Client: The target is 4-hydroxy-4-methyl-2-oxoglutarate aldolase, from unclassified Gammaproteobacteria.

Target sequence: MNTPDLSDKYPDKDFLLDFQSYSRIKSMHGQVSTVFCPDDNSLVREMLSEDGQQKILFVDGVKSENVALLGDNLVELAKENNWRGIIVNGRIRDAEIISKMDIAVFALGTCPRKSNKNNSGKKDIELLVDELTIKPNDWIYADINGILLSDSELEI

Starting minibinder sequence: VSDEEDDAGLTPAERRVRALKRERTRLLAEIRAKAKAVHDADPDNIEEYMRLMNKYYEISQEYIQLK

Predicted complex (target, then binder):
């Protein structure tokens, strides 16, 4: 069941727009881990180095256009460590490499500039994205139509 | 309509929510302006950018609690 079908079945669920799919995997769903990343992807690396347990990492870069928060090396790390996929509220790089990878990657766009490495940010926090709250272990359903949010698992 | 007019007749909690929303909007504009300066070699620009991002995180958390 894709996100339009889920939205029809659950018309009160909130959603995020303008995310694009960057890998071979065009859809995913699962529980989310969260990270707040102020132009600094140190904590993204730290989280992706841990066992992902088939969860989705939601990276909140506050829609920054200044740096990329994710490149091919971190996507490979996510694959190695059992992450289902990554959603970046911001920008990524190495899109030509990521496009060939078998793990879901969604982002707002690309940026060639690397991020800072100053251990800034916060892991496992409640995020505020487009006035919507995303809590650790919320459920996310993502495809090329959008990202649907739920605080509980939906019936597919 | 001015920010002062918007606060008229609100409870203290409602005034705080509106103030947080205004401050979040102001901080986002300042963060975007500072982002361009971050790529100068000046470490003071980087520190100020990080300070603004941390403040944005803090007020966003308070907003979540109150809304």
């Amino acid at each position: 069941m894709n996100t339009p079908d889920l939205s029809d079945k659950y018309p009160d669920k909130d959603f995020l727009l303008d995310f694009q799919s960057y890998s071979r995997i065009k859809s995913m769903h699962g529980q989310v881990s969260t990270v707040f990343c102020p132009d600094d992807n140190s904590l993204v690396r730290e989280m992706l180095s841990e066992d992902g347990q088939q969860k989705i990492l939601f990276v909140d870069g506050v829609k920054s256009e200044n740096v990329a928060l994710l490149g091919d090396n971190l996507v490979e790390l996510a694959k190695e460590n059992n992450w289902r996929g990554i959603i970046v509220n911001g920008r990524i790089r190495d899109a030509e490499i990521i496009s060939k990878m078998d793990i879901a990657v969604f982002a707002l766009g690309t940026c060639p500039r690397k991020s800072n490495k100053n251990n800034s940010g916060k892991k496992d926090i409640e995020l505020l994205v487009d006035e919507l709250t995303i809590k650790p272990n919320d459920w996310i359903y993502a495809d090329i139509n959008g990202i649907l949010l739920s605080d509980s698992e939906l019936e597919i | 309509v001015s920010d002062e007019e918007d606060d008229a007749g609100l409870t203290p909690a409602e005034r705080r929510v509106r103030a947080l929303k205004r401050e979040r909007t102001r901080l986002l504009a300042e963060i975007r302006a500072k982002a361009k300066a971050v790529h100068d070699a000046d470490p003071d620009n980087i520190e100020e950018y990080m300070r603004l991002m941390n403040k944005y995180y803090e007020i966003s958390q308070e907003y979540i609690q109150l809304k």

Consultant: All the structures and binding effects here come from computation, not measurement.

Client: Does the binder attach better after R32N+Y49F+I64F?

Consultant: No, it is predicted to attach less well. In the parent sequence, R32 hydrogen-bonds to the backbone of target V62, Y49 hydrogen-bonds to target D39, and I64 rests against target E126 and L128. Asparagine has less reach, F49 lacks the hydroxyl, and F64 is bulkier. Any could matter, but the mutant has no reliable pose to distinguish them.

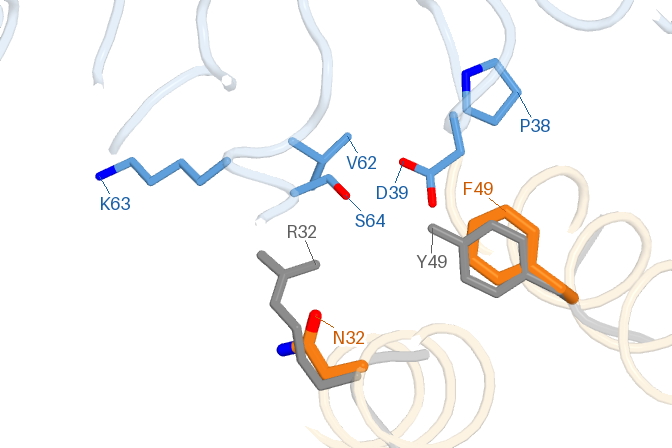
Y49F and R32N overlaid on the parent pose near target D39 and V62, with old side chains gray, new ones orange and target residues blue. The close-ups each come from a single predicted structure, whose polar contacts are dashed; some don't hold up in repeat predictions, and the text doesn't count them.

Client: Would L28I be worth keeping?

Consultant: Not especially; predicted binding barely changes. L28, in the binder's second helix, only grazes target V62, and isoleucine finds no lasting contact. Binder I64 picks up target T133, without evident benefit.

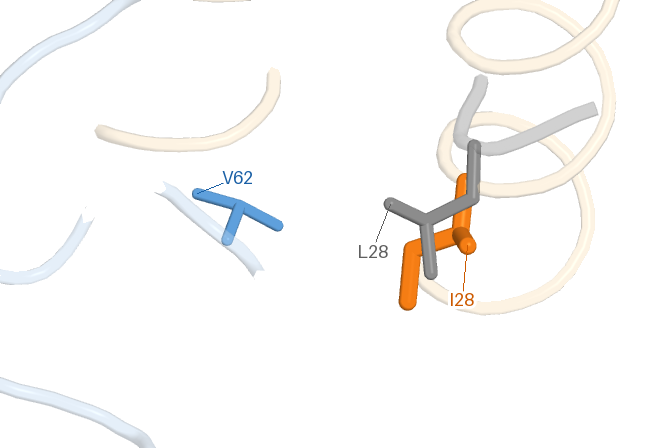
L28I beside target V62.

Client: What does I46K+Y56M do to binding?

Consultant: It impairs predicted binding and leaves the pose uncertain. In the binder's third helix, I46 brushes target N118 and Y56 lies against target V62. Losing that ring or adding a charge could be responsible.

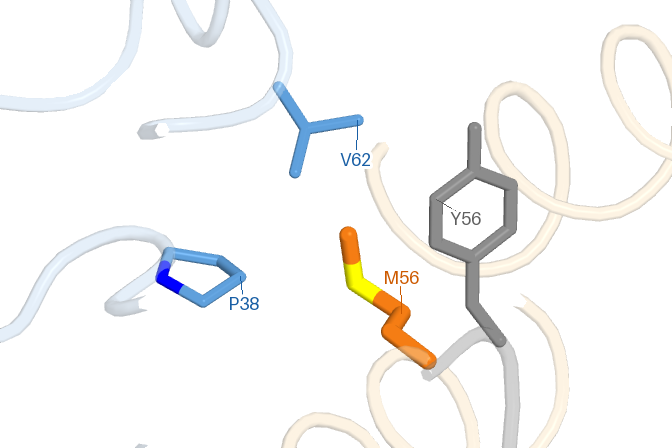
Y56M with target P38 and V62.

Client: Does H39N retain less affinity than the parent sequence?

Consultant: No, its predicted affinity is about the same. Binder H39 rests against target R113 and hydrogen-bonds to it. Asparagine keeps neither contact, suggesting that they contribute little.

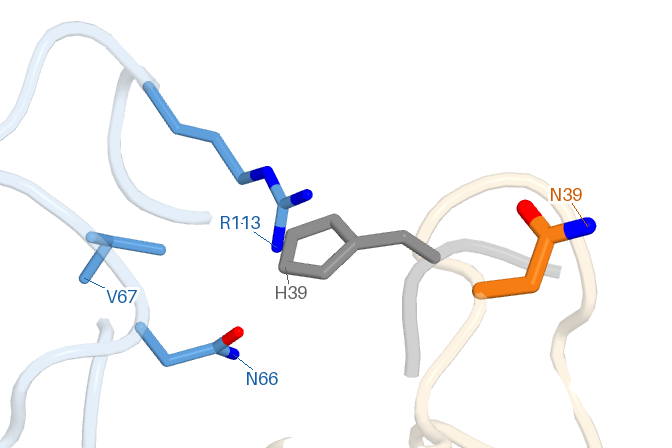
H39N near target N66, V67 and R113.

Client: I'm deciding whether to order Y57F+E58D. Does it bind better or worse?

Consultant: Better; predicted binding improves, and this becomes the parent sequence. F57 sits against target F36, K122 and I125, just as tyrosine does, while neither acid at binder position 58 holds a contact. Dropping the hydroxyl may suit that largely nonpolar patch, but the contacts are unchanged and neither change can take sole credit.

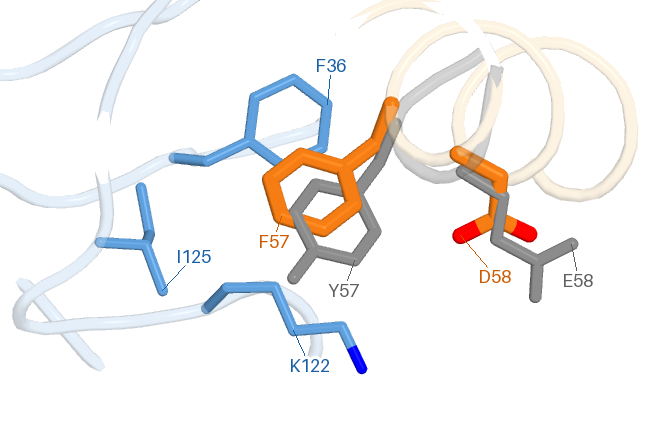
Y57F and E58D with target F36, K122 and I125.

Client: Does the binder attach better after A35L+M53Q+F57L?

Consultant: No, it is predicted to attach far less well, with no dependable pose. In the parent sequence, M53 covers target P38 and V62, F57 covers the patch around target F36, and A35 skims target N66. Making one hydrophobic contact polar and shrinking another plausibly hurts, and leucine at 35 might add crowding.

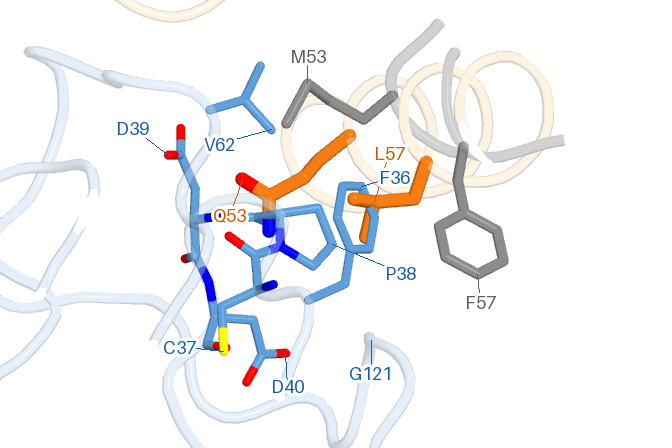
M53Q and F57L overlaid on the parent pose near target F36, P38 and V62.

Client: Would Y49F+F57Y be worth adopting?

Consultant: No, predicted binding declines. F49 cannot make tyrosine's hydrogen bond to target D39, and only grazes that residue and P38. Y57 keeps target K122 and I125 but loses F36. Binder M50 and S60 also leave target P38 and L128, respectively. A hydroxyl may suit 49 better than 57, though the changes come together.

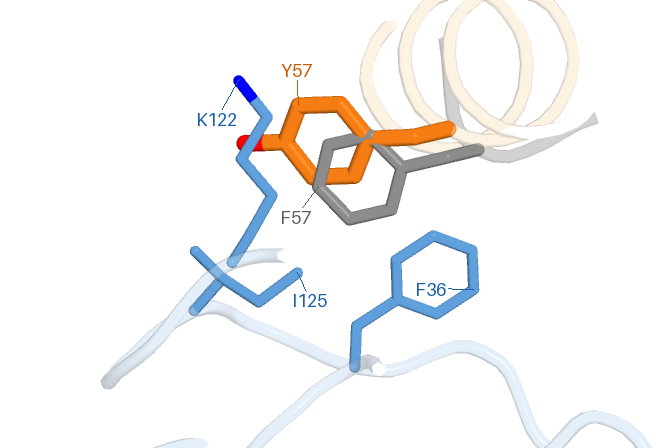
F57Y with target F36, K122 and I125.

Client: Explain what R32D does to binding.

Consultant: It impairs predicted binding. The short aspartate hydrogen-bonds to target N66 in place of arginine's bond to the V62 backbone. Binder Y49 gains a bond to the backbone of target P38, while M50 loses contact with that proline. Arginine's reach and ability to donate hydrogen bonds probably suit this loop better.

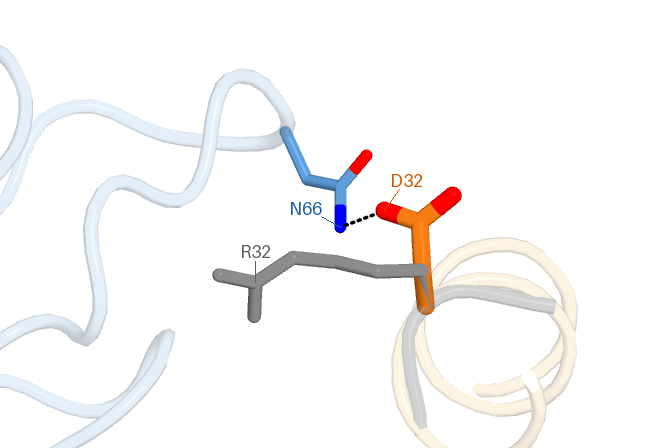
R32D near target N66, with the parent binder overlaid on the new pose.

Client: Does Y63I retain less affinity than the parent sequence?

Consultant: No, it is predicted to hold more, and it is carried forward. Isoleucine keeps tyrosine's contact with target L128, and neighboring binder I64 gains target L127. A compact hydrophobic side chain may let the end of the third helix settle against these strand leucines.

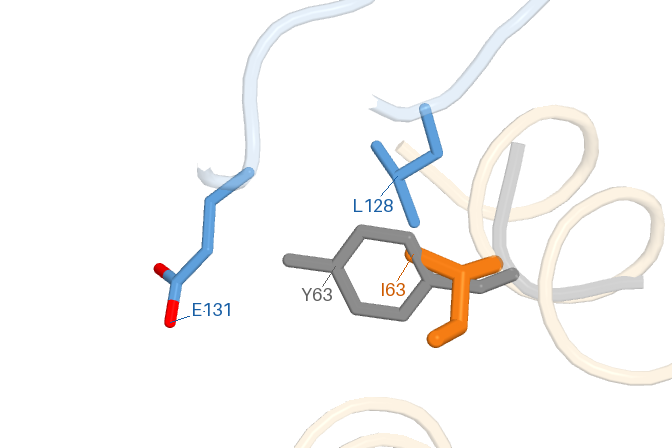
Y63I with target L128 and E131.

Client: If I order Y49A+M53S, should I expect better or worse binding?

Consultant: Worse; predicted binding drops sharply. A49 gives up the hydrogen bond and packing with target D39. S53 merely brushes target F36 and P38, where methionine lies firmly on P38 and V62. Binder M50 loses that proline too. Together, the small side chains seem to leave the patch uncovered.

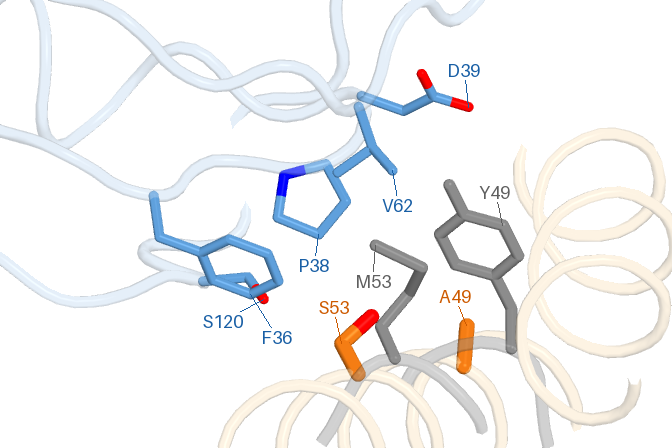
M53S and Y49A with target F36, P38, D39 and V62.

Client: Does A13V+H39P make the binder attach better?

Consultant: No, it is predicted to attach about as before. Binder position 13 has no lasting target contact with either residue. P39 loses histidine's contact with target R113, which again looks dispensable.

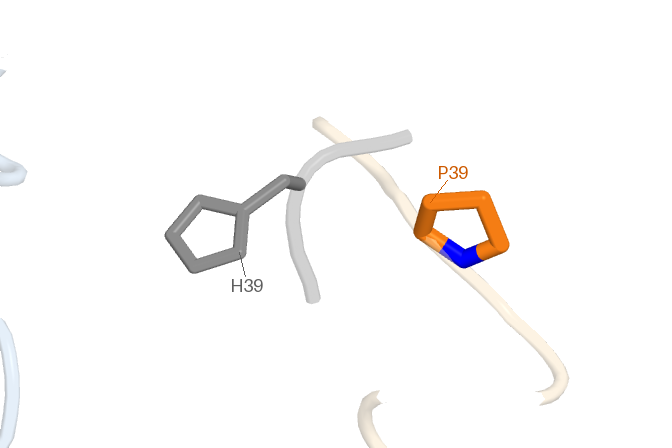
H39P with the parent binder overlaid on the new pose and no target residue close enough to draw.

Client: Would H39P alone be worth keeping?

Consultant: Not especially; predicted binding hardly moves, despite the same loss of target R113. Proline usually disrupts helices, but may be tolerated this near the end of one.

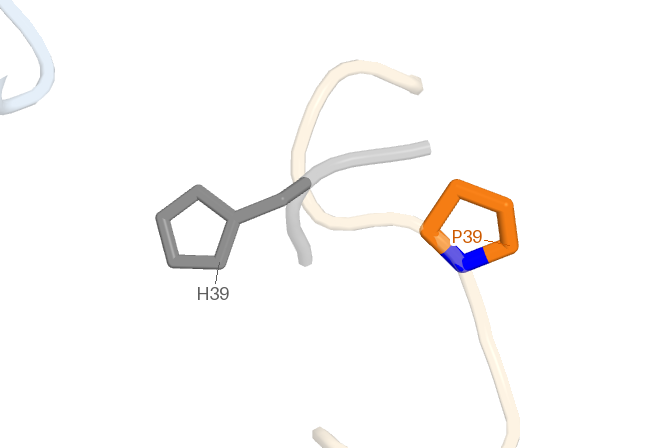
H39P alone, with the parent binder overlaid on the new pose and no target residue near enough to show.

Client: What does R32D do now that the parent sequence carries I63?

Consultant: It again impairs predicted binding. The hydrogen bond to the backbone of target V62 disappears, and this time aspartate finds no lasting replacement.

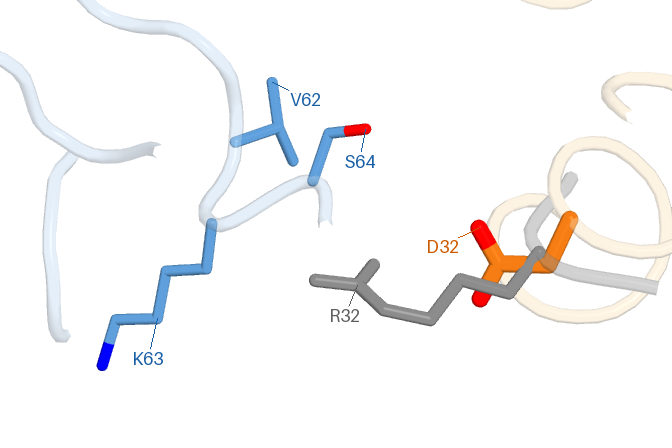
R32D with target V62, K63 and S64.

Client: Does R32D+H39P+K67R retain less affinity?

Consultant: No, about the same is predicted. D32 trades the target V62 bond for a glancing touch on N66, and P39 leaves target R113. At the binder's tail, R67 keeps lysine's bond to the backbone of target E131 and adds one to T133. Binder M50 and I64 lose target P38 and L127, respectively. The added bond might offset R32D, but the contacts don't settle why its usual cost is absent.

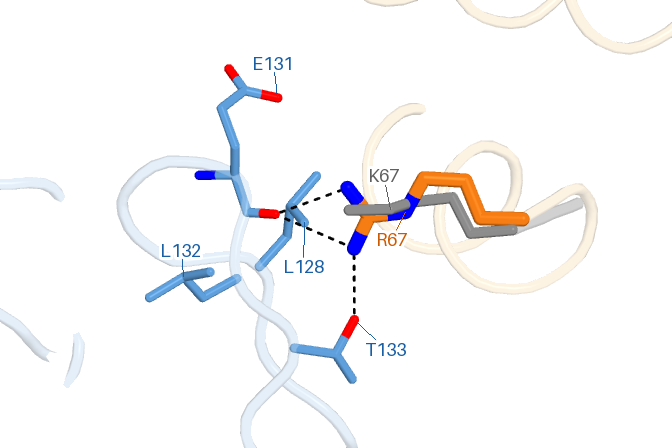
K67R with target L128, E131, L132 and T133.

Client: I'm considering ordering I31M+A35G+M50Q. Is it better or worse?

Consultant: Better; predicted binding improves, making this the parent sequence. M31 reaches target P38, whereas I31 has no lasting contact. Q50 leaves that proline and hydrogen-bonds to target S120 and the backbone of N118. G35 gives up alanine's packing and backbone bond with target N66, only skimming D39, N66 and N116.

Elsewhere, binder R32 gains a backbone bond to target N66, I46 settles on target N118, and Y49 bonds to the backbone of target P38. Methionine plausibly takes over covering the proline while glutamine suits the polar loop, but the gain belongs to the combination.

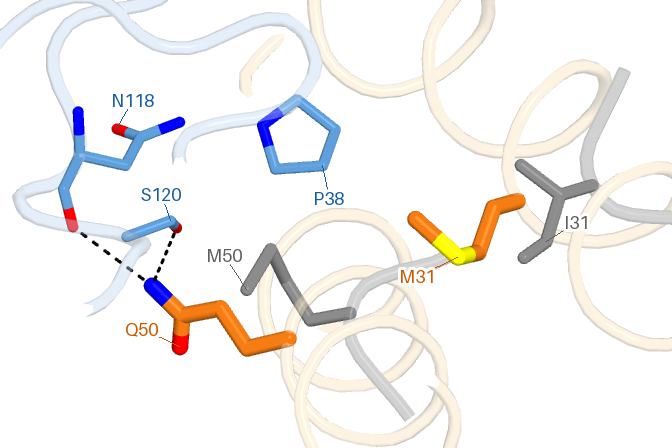
M50Q and I31M with target P38, N118 and S120.

Client: Does the binder attach better after K67R alone?

Consultant: No, the prediction is about as before. Arginine again keeps the bond to the backbone of target E131 and adds T133. An extra hydrogen bond at an exposed tail may gain little over bonding to water.

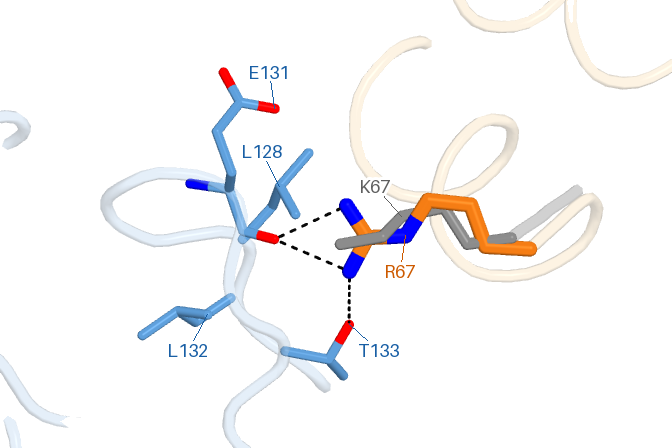
K67R alone, near target E131 and T133.

Client: Would R32P+N54Q+I64E be worth adopting?

Consultant: No, predicted binding declines steeply and the pose shifts. P32 lies against target V62 and S64 and keeps the backbone bond to N66, but loses the bond to V62. Q54 loses asparagine's faint touch on target K122. E64 replaces isoleucine's packing on target E126, L128 and T133 with a negative charge close to E126.

Binder L28 and M31 move onto target F36, and L28 onto target L128 too, while R24 leaves L128 and K21 loses its salt bridge to target E131. Charge repulsion and a mid-helix proline are both plausible causes.

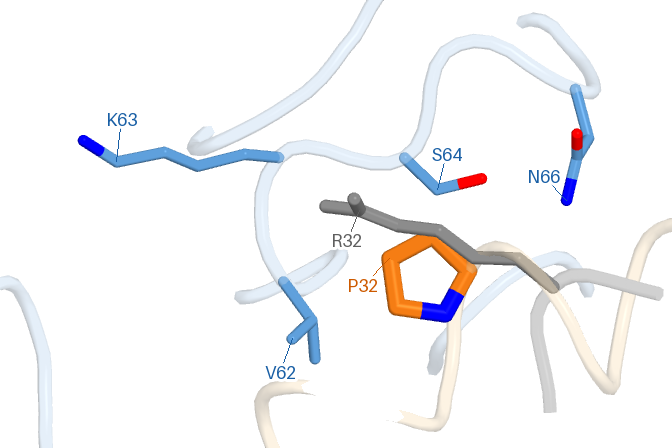
R32P with target V62, K63, S64 and N66.

Client: Which design comes out best overall?

Consultant: The one carrying I31M+A35G+M50Q+Y57F+E58D+Y63I. It has a confidently modelled interface and is predicted to bind far better than the start.

Its sequence: VSDEEDDAGLTPAERRVRALKRERTRLLAEMRAKGKAVHDADPDNIEEYQRLMNKYFDISQEIIQLK

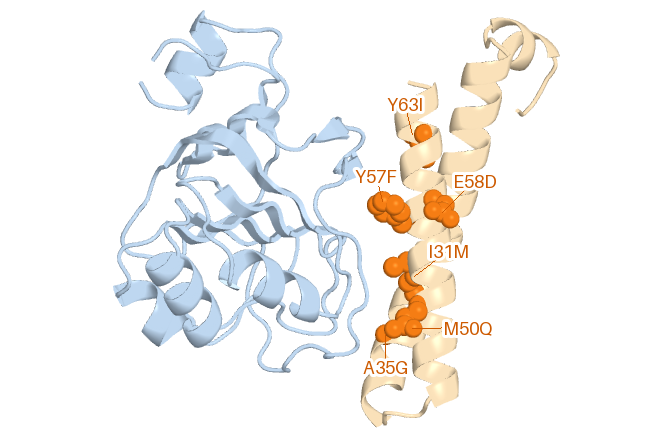
The whole final complex, with the target pale blue, the binder pale orange and side chains that differ from the start as orange spheres.

Client: What does this target want from a binder?

Consultant: The predictions favor substantial nonpolar side chains over target F36, P38, V62 and I125, supplied by binder M31, M53, Y56 and F57. They also favor compact hydrophobic residues against target L128, as with I63 and I64.

Around these, the favored design places hydrogen-bond donors: R32 for the backbone of target V62, Y49 for the P38 and D39 region, and Q50 for the loop at N118 and S120. Binder K21 pairs with target E131. Position 39 is tolerant, and L28I and K67R make little predicted difference.

The predictions generally disfavor aspartate at binder position 32. They also disfavor combinations that strip the hydroxyl or ring from 49, put a polar residue at 53, remove the ring at 56 or 57, or bring a mid-helix proline and an acid facing target E126. Only R32D and Y63I shift predicted binding as single changes, so the other preferences are inferences from grouped changes and modelled contacts.